Designing an antibody Fv against the inhibitor I9 domain of SBT3.1

The target was the inhibitor I9 domain of Arabidopsis thaliana subtilisin-like protease SBT3.1: VYIFYLGERKHDDPNLVTQSHLEILKSVLGSEEATNKSMVYSYHHGFSGFAAKLKPAEAEKLKKHPEVIILLENRK

The starting Fv, numbered sequentially along each chain, was: VH: QVQLVQSGAEVKKPGASVKVSCKAFGYTFNILEFHWVRQAPGQGLEWVGWIVEFTGKTRYAQKFQGRVTMTRDTSISTAYMELSRLRSDDTAVYYCARTSEYNPDALGSWGQGTMVTVSS VL: DIQMTQSPSSVSASVGDRVTIACQASQYIYNFLNWYQQRPGKAPQLLIYAASNLQSGVPSRFSGSGSGTDFTLTINSLQPEDFATYYCQQSYSSSWTFGGGTKLEIK

This is the structural model for those sequences.
């Protein structure tokens, strides 16, 4: 499980914040099915970020995404 | 599990300020919030606010806006809550609490509480 | 701020009873609703998160239901250790709020 920090949230509605996380993850995984299986948690209060089950190659692609500021942690 | 240990009880006069500390032990994920929740004797829980450990960003309940300041020292995993211009109705137990990386919408870890007594 | 209204404020019940506690939000909060138990002299402890999910280590006799504005905590087969005050709390808004609490007394 990899954890990505995306900075400050862009929406007051936590559902919209989570939707934005799913779109970012989908841009690497390619499908809604793979995205839904991969998403573990969406962080949407004090910051924007998410935890996802990813292969190392997918995590490397996601680190390069413009919205991703930091890969914080790889947790198993 | 993270453990939260708070500073000891305080007795203050009206008009003074109090600063309560909350130190996190064990595994901690520093982008998560510390929350502060108070409970007056015989009363319910009242949310005071949160601070993000990593960024220092804060959010305060409207009732406390202008009187509360939350800070942190990331080098020692410690959060602080300072309440100014104390009144007798600020007498309460002040709890710190944290969310987790796997349950970020709920307070899974709580400190033991700090009694703050405000009396003449 | 989103106001959380709990009912009843207190309830008295016997061991083995089924107890139901209600919580109502002043606006739509989806499933961003948590339940906490506070035993006398102790810090609160998380019981239920996201309206219906049991926190690790919480007995299965506890359950949560509801969404939107109306939520329920149910304790099936009440045990002596369930004597406590129960609070609901919303995490939908960036400003969190608690309900007024329900004190459960065991006869």
């Amino acid at each position: 499980v990899y954890i990505f920090y995306l900075g400050e949230r862009k929406h007051d509605d936590p559902n919209l914040v989570t939707q934005s996380h799913l779109e970012i993850l989908k841009s690497v995984l390619g499908s809604e099915e793979a995205t839904n299986k991969s998403m573990v948690y969406s962080y949407h209060h004090g910051f924007s970020g998410f935890a996802a089950k990813l292969k190392p190659a997918e995590a490397e692609k996601l680190k390069k995404h413009p919205e991703v500021i930091i890969l914080l942690e790889n947790r198993k | 599990q993270v453990q939260l240990v708070q500073s000891g009880a305080e007795v203050k006069k009206p008009g003074a300020s109090v600063k309560v500390s909350c130190k996190a032990f064990g595994y901690t994920f520093n982008i998560l919030e510390f929350h502060w929740v108070r409970q007056a004797p015989g009363q319910g829980l009242e949310w005071v606010g949160w601070i993000v450990e990593f960024t220092g960003k804060t959010r305060y309940a409207q009732k406390f806006q202008g009187r509360v300041t939350m800070t942190r020292d990331t080098s020692i995993s410690t959060a602080y809550m300072e309440l100014s211009r104390l009144r007798s109705d600020d007498t309460a137990v002040y709890y710190c609490a944290r969310t987790s990386e796997y349950n970020p919408d709920a307070l899974g870890s709580w400190g033991q509480g700090t009694m703050v007594t405000v009396s003449s | 701020d989103i106001q959380m209204t709990q009912s009843p404020s207190s309830v008295s019940a016997s061991v083995g009873d089924r107890v139901t506690i209600a919580c109502q939000a002043s606006q739509y909060i989806y499933n961003f609703l948590n339940w906490y138990q506070q035993r006398p002299g102790k810090a609160p402890q998380l019981l239920i998160y996201a309206a219906s999910n049991l926190q690790s280590g919480v007995p299965s006799r506890f359950s949560g239901s509801g969404s939107g504005t109306d939520f329920t905590l149910t304790i099936n087969s009440l045990q002596p250790e369930d004597f406590a005050t129960y609070y609901c709390q919303q995490s939908y808004s960036s400003s969190w709020t608690f309900g007024g609490g329900t004190k459960l007394e065991i006869k």

All structures and outcomes below were computed predictions, and none was confirmed by experiment.

1. What heavy I31F, heavy P104Q and light F32Y together produced was tighter predicted binding, and this candidate became the working design. Heavy Phe31 kept isoleucine's contacts with target Phe47 and Leu72 and also reached Tyr5. Heavy Gln104, like proline, lay against target Tyr41 and Tyr43, but added hydrogen bonds to Tyr41 and the backbone of His44 and His45. Light Tyr32 stayed against target Pro14 and Asn15 and gained a hydrogen bond to Asn15. These gains probably outweighed hydrogen bonds lost elsewhere, although no single mutation could be credited.

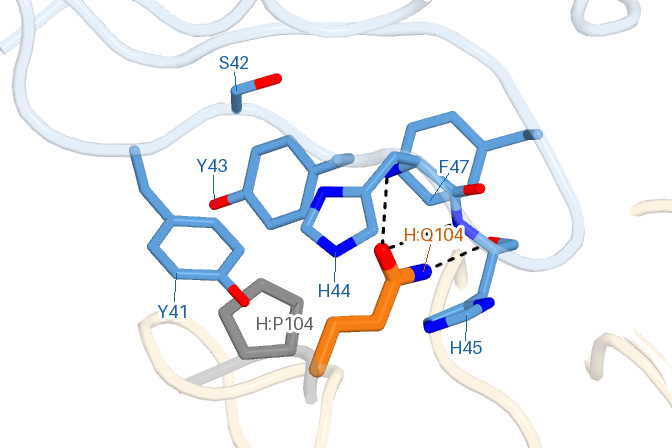
Heavy P104Q is shown with the old side chain gray, the new one orange, and target residues including Tyr41, Tyr43, His44 and His45 blue. Each close-up shows one of several predicted models, with close polar atoms joined by dashes; the description keeps to bonds found in a majority of the models.

2. When introduced into this binder, heavy N30E had no appreciable effect on predicted binding and was set aside. Neither asparagine nor glutamate at this CDR-H1 position made lasting contact with the target.

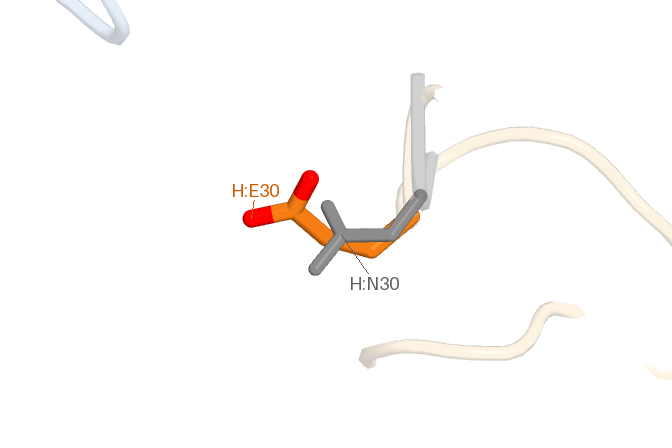
Heavy N30E is shown, with no target residue near enough to draw.

3. With light W96F, modelled binding improved, and the mutation was kept. Both rings rested against target His45 from CDR-L3, while heavy Tyr102 gained contact with target Ala51. The smaller ring may have let neighbouring loops settle more closely.

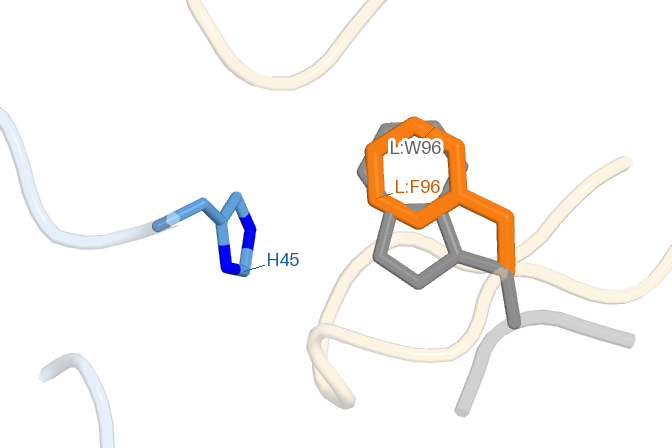
Light W96F is shown beside target His45.

4. What light S91K produced was much weaker predicted binding, so it was dropped. The backbone of this CDR-L3 serine had hydrogen-bonded to target His45, whereas lysine merely leaned against it. Heavy Gln104 and Asp105 also lost their hydrogen bonds to that histidine, suggesting that the long, positive side chain disturbed a closely fitted polar site.

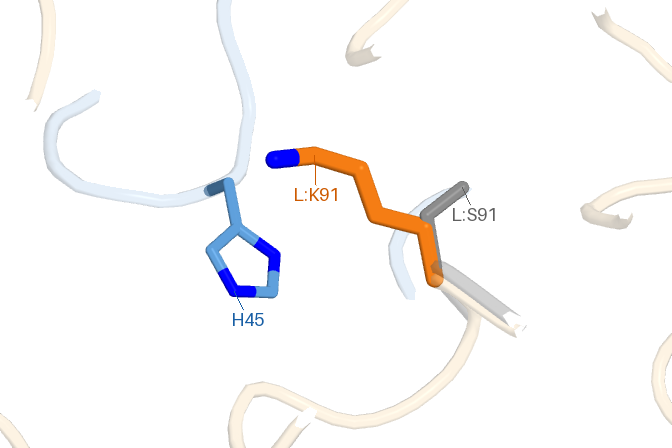
Light S91K is shown beside target His45.

5. When introduced again, now alongside light Phe96, heavy N30E improved predicted binding and was carried forward. Asparagine had made no stable contact, whereas glutamate grazed target Arg75, and heavy Glu101 gained contact with target Ile3. Charge attraction may have helped, but so faint a contact did not clearly explain the difference from candidate 2.

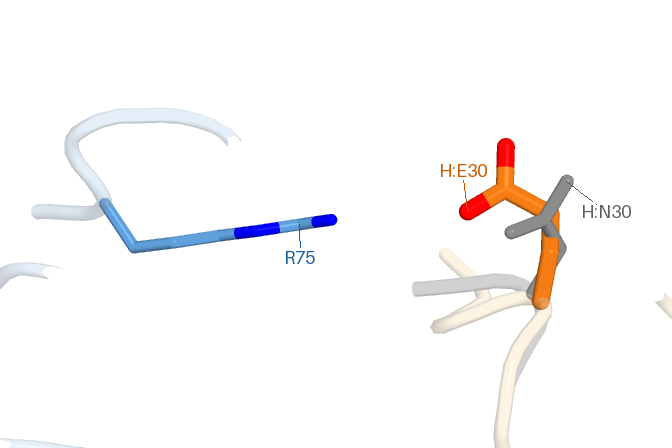
Heavy N30E is shown with target Arg75.

6. With heavy F29A, E30D and Y102D, computed binding weakened sharply, and the working design stood. In CDR-H1, Ala29 gave up phenylalanine's packing against target Ile3, Tyr43, Phe47 and Leu72, and heavy Asp30 fell short of target Arg75. In CDR-H3, Asp102 still met target Tyr41, adding a backbone hydrogen bond, but lost Val1, Val40 and Ala51. Reduced hydrophobic contact was a plausible cause, though the mutations' effects could not be separated.

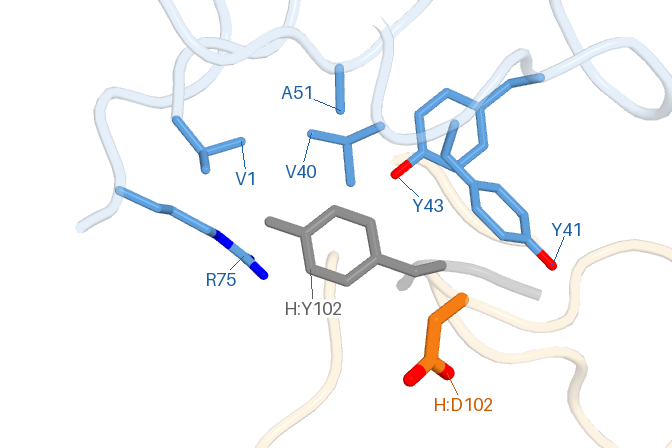
Heavy Y102D is shown with target residues including Val1, Val40, Tyr41 and Ala51.

7. What heavy K57N produced was weaker modelled binding, so lysine stayed. This CDR-H2 lysine had lain against target Glu8 and formed a salt bridge with it. The shorter, neutral asparagine offered only a hydrogen bond, probably a poor substitute for the charge pair.

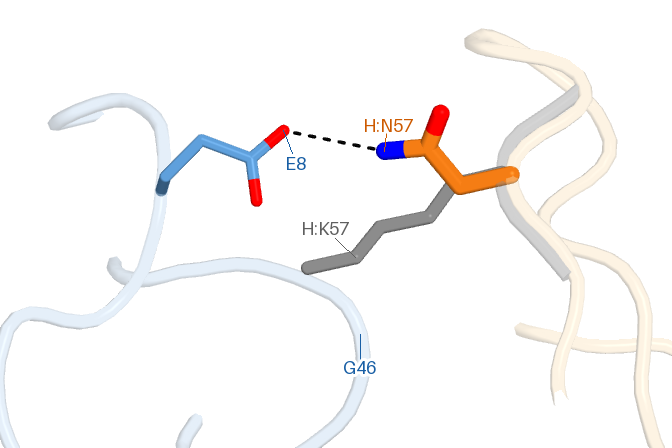
Heavy K57N is shown with target Glu8 and Gly46.

8. When introduced together, heavy R59T, heavy E101R and light Y92F impaired predicted binding and were discarded. Heavy Thr59 removed a positive charge near target Arg9 but made no lasting contact. Heavy Arg101 gained a salt bridge to target Glu73, yet replaced the one to Arg75 with a meeting of like charges. Light Phe92 stayed against target Asp13 and Pro14 but lost tyrosine's hydrogen bond to Asp13. Either lost interaction could have contributed.

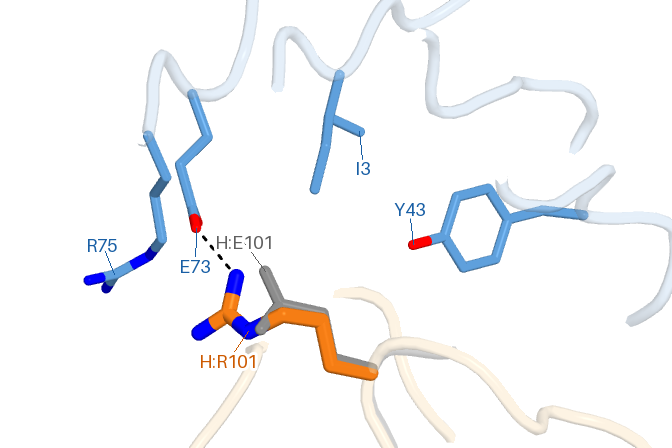
Heavy E101R is shown with target Ile3, Tyr43, Glu73 and Arg75.

9. With heavy F29L, predicted binding held roughly steady, and the working design kept phenylalanine. The ring had packed against target Ile3, Tyr43, Phe47 and Leu72, while leucine only brushed Ile3 and Arg75. The contacts did not explain why this cost so little, but another sizeable nonpolar residue apparently sufficed.

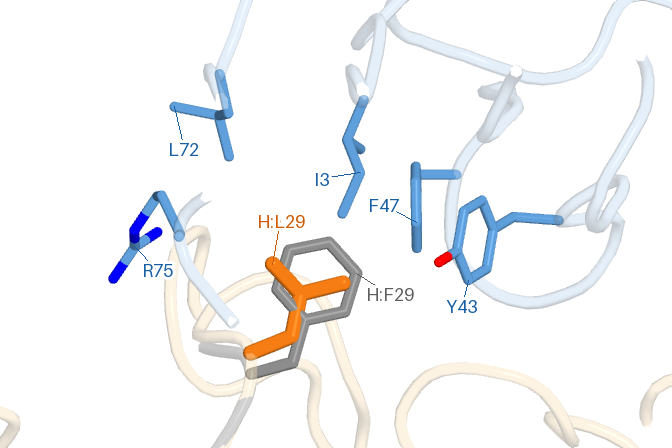
Heavy F29L is shown with target Ile3, Tyr43, Phe47, Leu72 and Arg75.

10. What heavy F31A produced was far weaker computed binding, and it was not kept. Phenylalanine had spanned target Tyr5, Phe47 and Leu72, but alanine reached only Phe47. Nearby, heavy Tyr27 lost target Arg75 and heavy Phe29 lost target Phe47. The ring therefore seemed both to cover a hydrophobic patch and to steady CDR-H1.

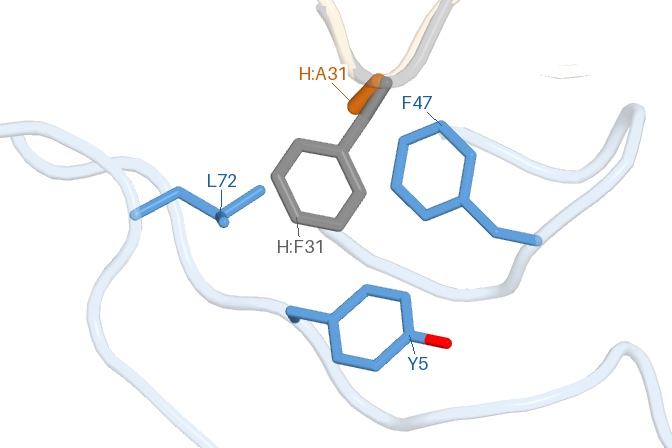
Heavy F31A is shown with target Tyr5, Phe47 and Leu72.

11. When introduced into CDR-H3, heavy D105T severely impaired modelled binding and was rejected. Aspartate had hydrogen-bonded to target Tyr41, His44 and His45, which threonine scarcely reached. Light Ser91 also lost its bond to target His45, so the carboxylate probably helped organize this whole polar cluster.

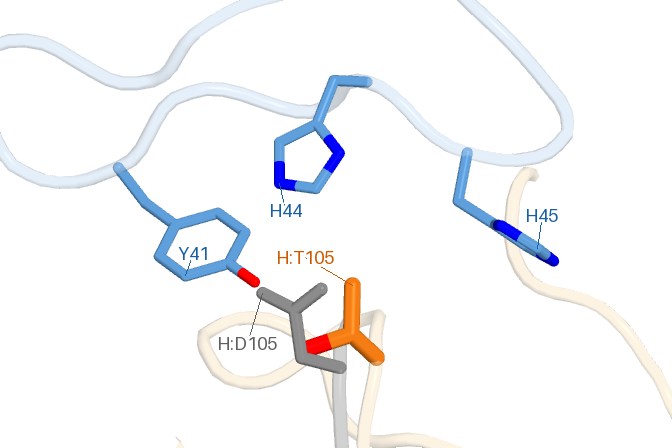
Heavy D105T is shown with target Tyr41, His44 and His45.

12. With light Y32T, predicted binding weakened, and tyrosine was retained. From CDR-L1, it had covered target Pro14, Asn15 and His44 and hydrogen-bonded to Asn15. Threonine made no persistent contact, presumably because it was too short to deliver its own hydroxyl or replace the ring's surface.

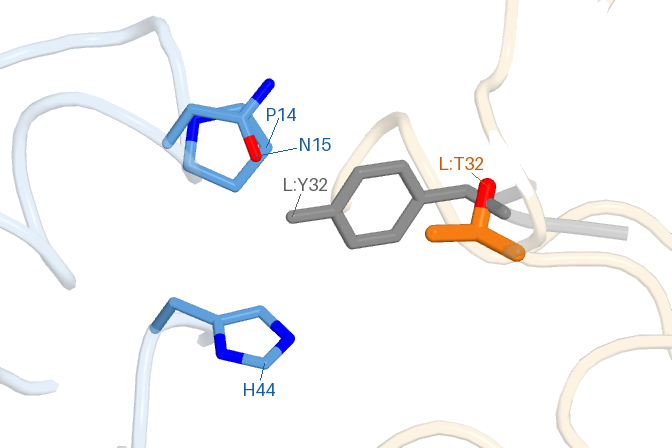
Light Y32T is shown with target Pro14, Asn15 and His44.

13. What heavy F29D produced was much weaker predicted binding, leaving the working design unchanged. Aspartate touched and hydrogen-bonded to target Tyr43 but abandoned Ile3, Phe47 and Leu72. Since leucine had also shed contacts without a clear penalty, the likelier problem was placing a charge, which prefers water, against a hydrophobic surface.

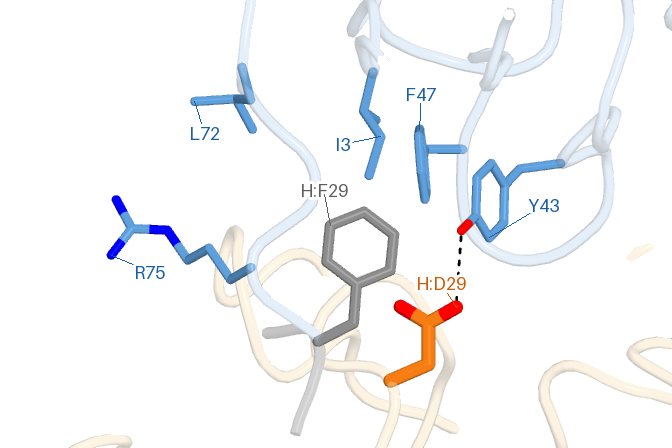
Heavy F29D is shown with target Ile3, Tyr43, Phe47, Leu72 and Arg75.

14. When introduced into the working design, heavy D105N greatly impaired computed binding and was dropped. Asparagine preserved hydrogen bonds to target Tyr41, His44 and His45, although packing against His44 and some contacts elsewhere disappeared. Because the amide resembles aspartate in shape, this suggested that the negative charge itself mattered, perhaps by strengthening the bonds to the histidines.

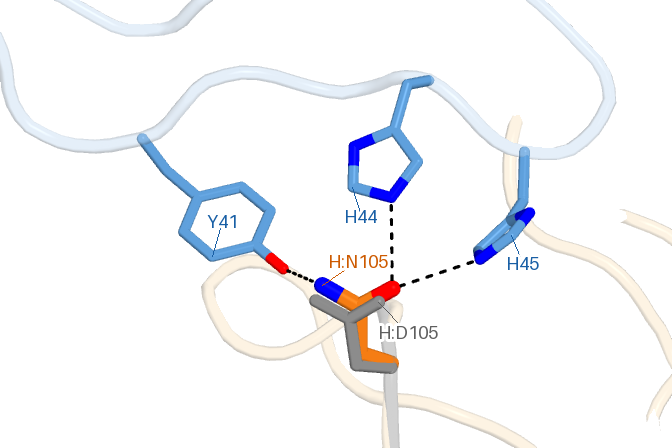
Heavy D105N is shown with target Tyr41, His44 and His45.

15. With heavy N103W, modelled binding fell steeply, so asparagine remained. Both residues only skimmed target Tyr41, and direct contact explained little. Heavy Tyr102 lost its packing against target Tyr41, and light Ser94 its hydrogen bond to target Arg9, hinting that bulk in CDR-H3 displaced other parts of the interface.

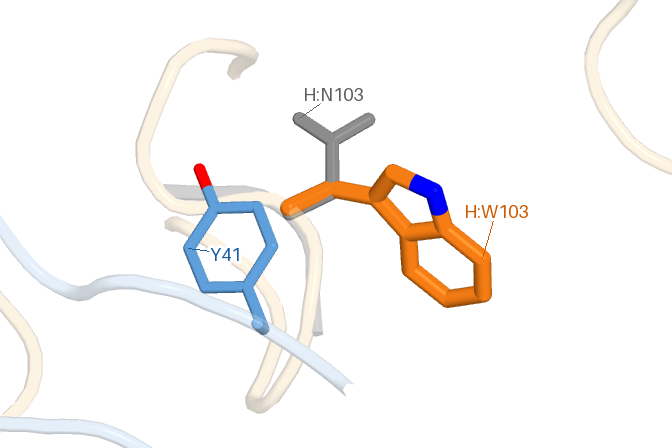
Heavy N103W is shown beside target Tyr41.

16. What heavy T99P produced was tighter predicted binding, and it joined the working design. Neither residue had lasting contact with the target, and small shifts elsewhere offered no clear explanation. Proline restricts backbone motion, so it may have held the base of CDR-H3 in a favorable shape.

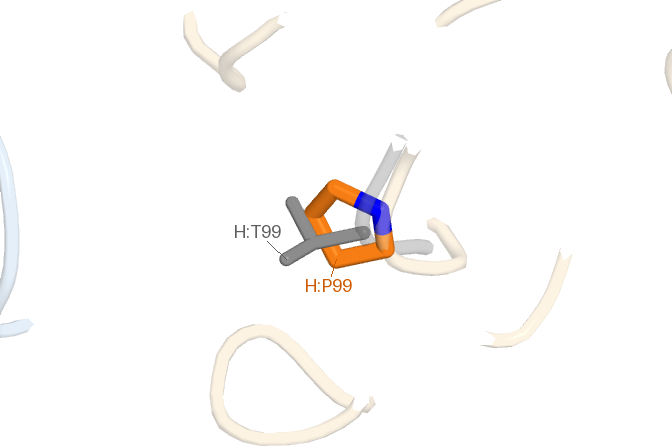
Heavy T99P is shown, with no target residue near enough to draw.

17. When introduced into this binder, heavy D105G strongly impaired predicted binding and was discarded. Glycine lost the hydrogen bonds to target Tyr41, His44 and His45, leaving only a glancing contact with Tyr41. Heavy Glu101 also lost its backbone bond to target Tyr43. The missing carboxylate again seemed responsible, perhaps compounded by a more flexible loop.

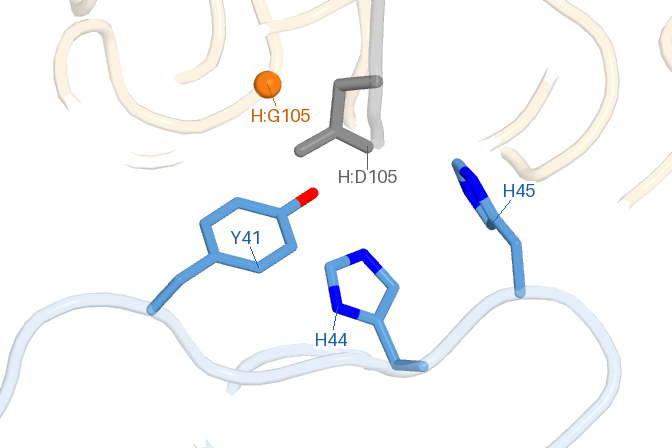
Heavy D105G is shown with target Tyr41, His44 and His45.

The best design was candidate 16, carrying heavy N30E, I31F, T99P and P104Q with light F32Y and W96F. It was predicted to bind far better than the starting Fv, and its interface was modelled with confidence.

Its sequence was: VH: QVQLVQSGAEVKKPGASVKVSCKAFGYTFEFLEFHWVRQAPGQGLEWVGWIVEFTGKTRYAQKFQGRVTMTRDTSISTAYMELSRLRSDDTAVYYCARPSEYNQDALGSWGQGTMVTVSS VL: DIQMTQSPSSVSASVGDRVTIACQASQYIYNYLNWYQQRPGKAPQLLIYAASNLQSGVPSRFSGSGSGTDFTLTINSLQPEDFATYYCQQSYSSSFTFGGGTKLEIK

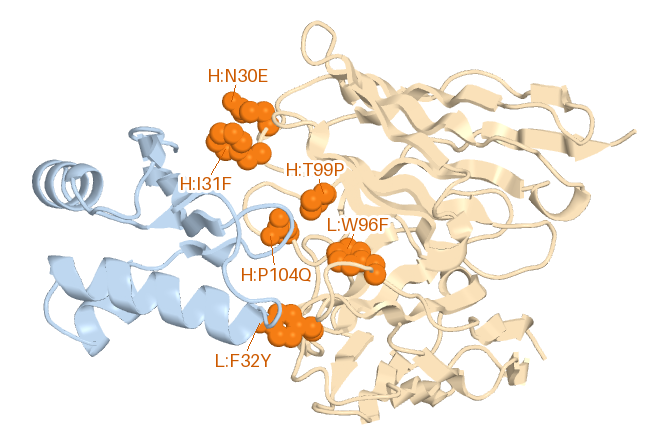
The final complex is shown with the target pale blue, the binder pale orange, and side chains that differ from the start as orange spheres.

For this target, the predictions favored a precise polar fit around its Tyr41, His44 and His45. Heavy position 105 needed aspartate among the residues tried, accompanied by heavy Gln104, a small serine at light 91, and phenylalanine in preference to tryptophan at light 96. Over the target's hydrophobic Ile3, Tyr5, Phe47 and Leu72, they favored phenylalanine at heavy 31 and phenylalanine or leucine at heavy 29. Elsewhere they preferred light Tyr32 against target Pro14 and Asn15, a positive heavy Lys57 opposite target Glu8, and proline at heavy 99, away from direct contact. Support was less direct for heavy Glu30 and Glu101 near target Arg75, and for heavy Tyr102 and light Tyr92. The predictions argued against a negative charge at heavy 29, small replacements for the rings at heavy 31 and light 32, lysine at light 91, tryptophan's bulk at heavy 103, and loss of the charge at heavy 57 or 105, even when hydrogen bonds remained.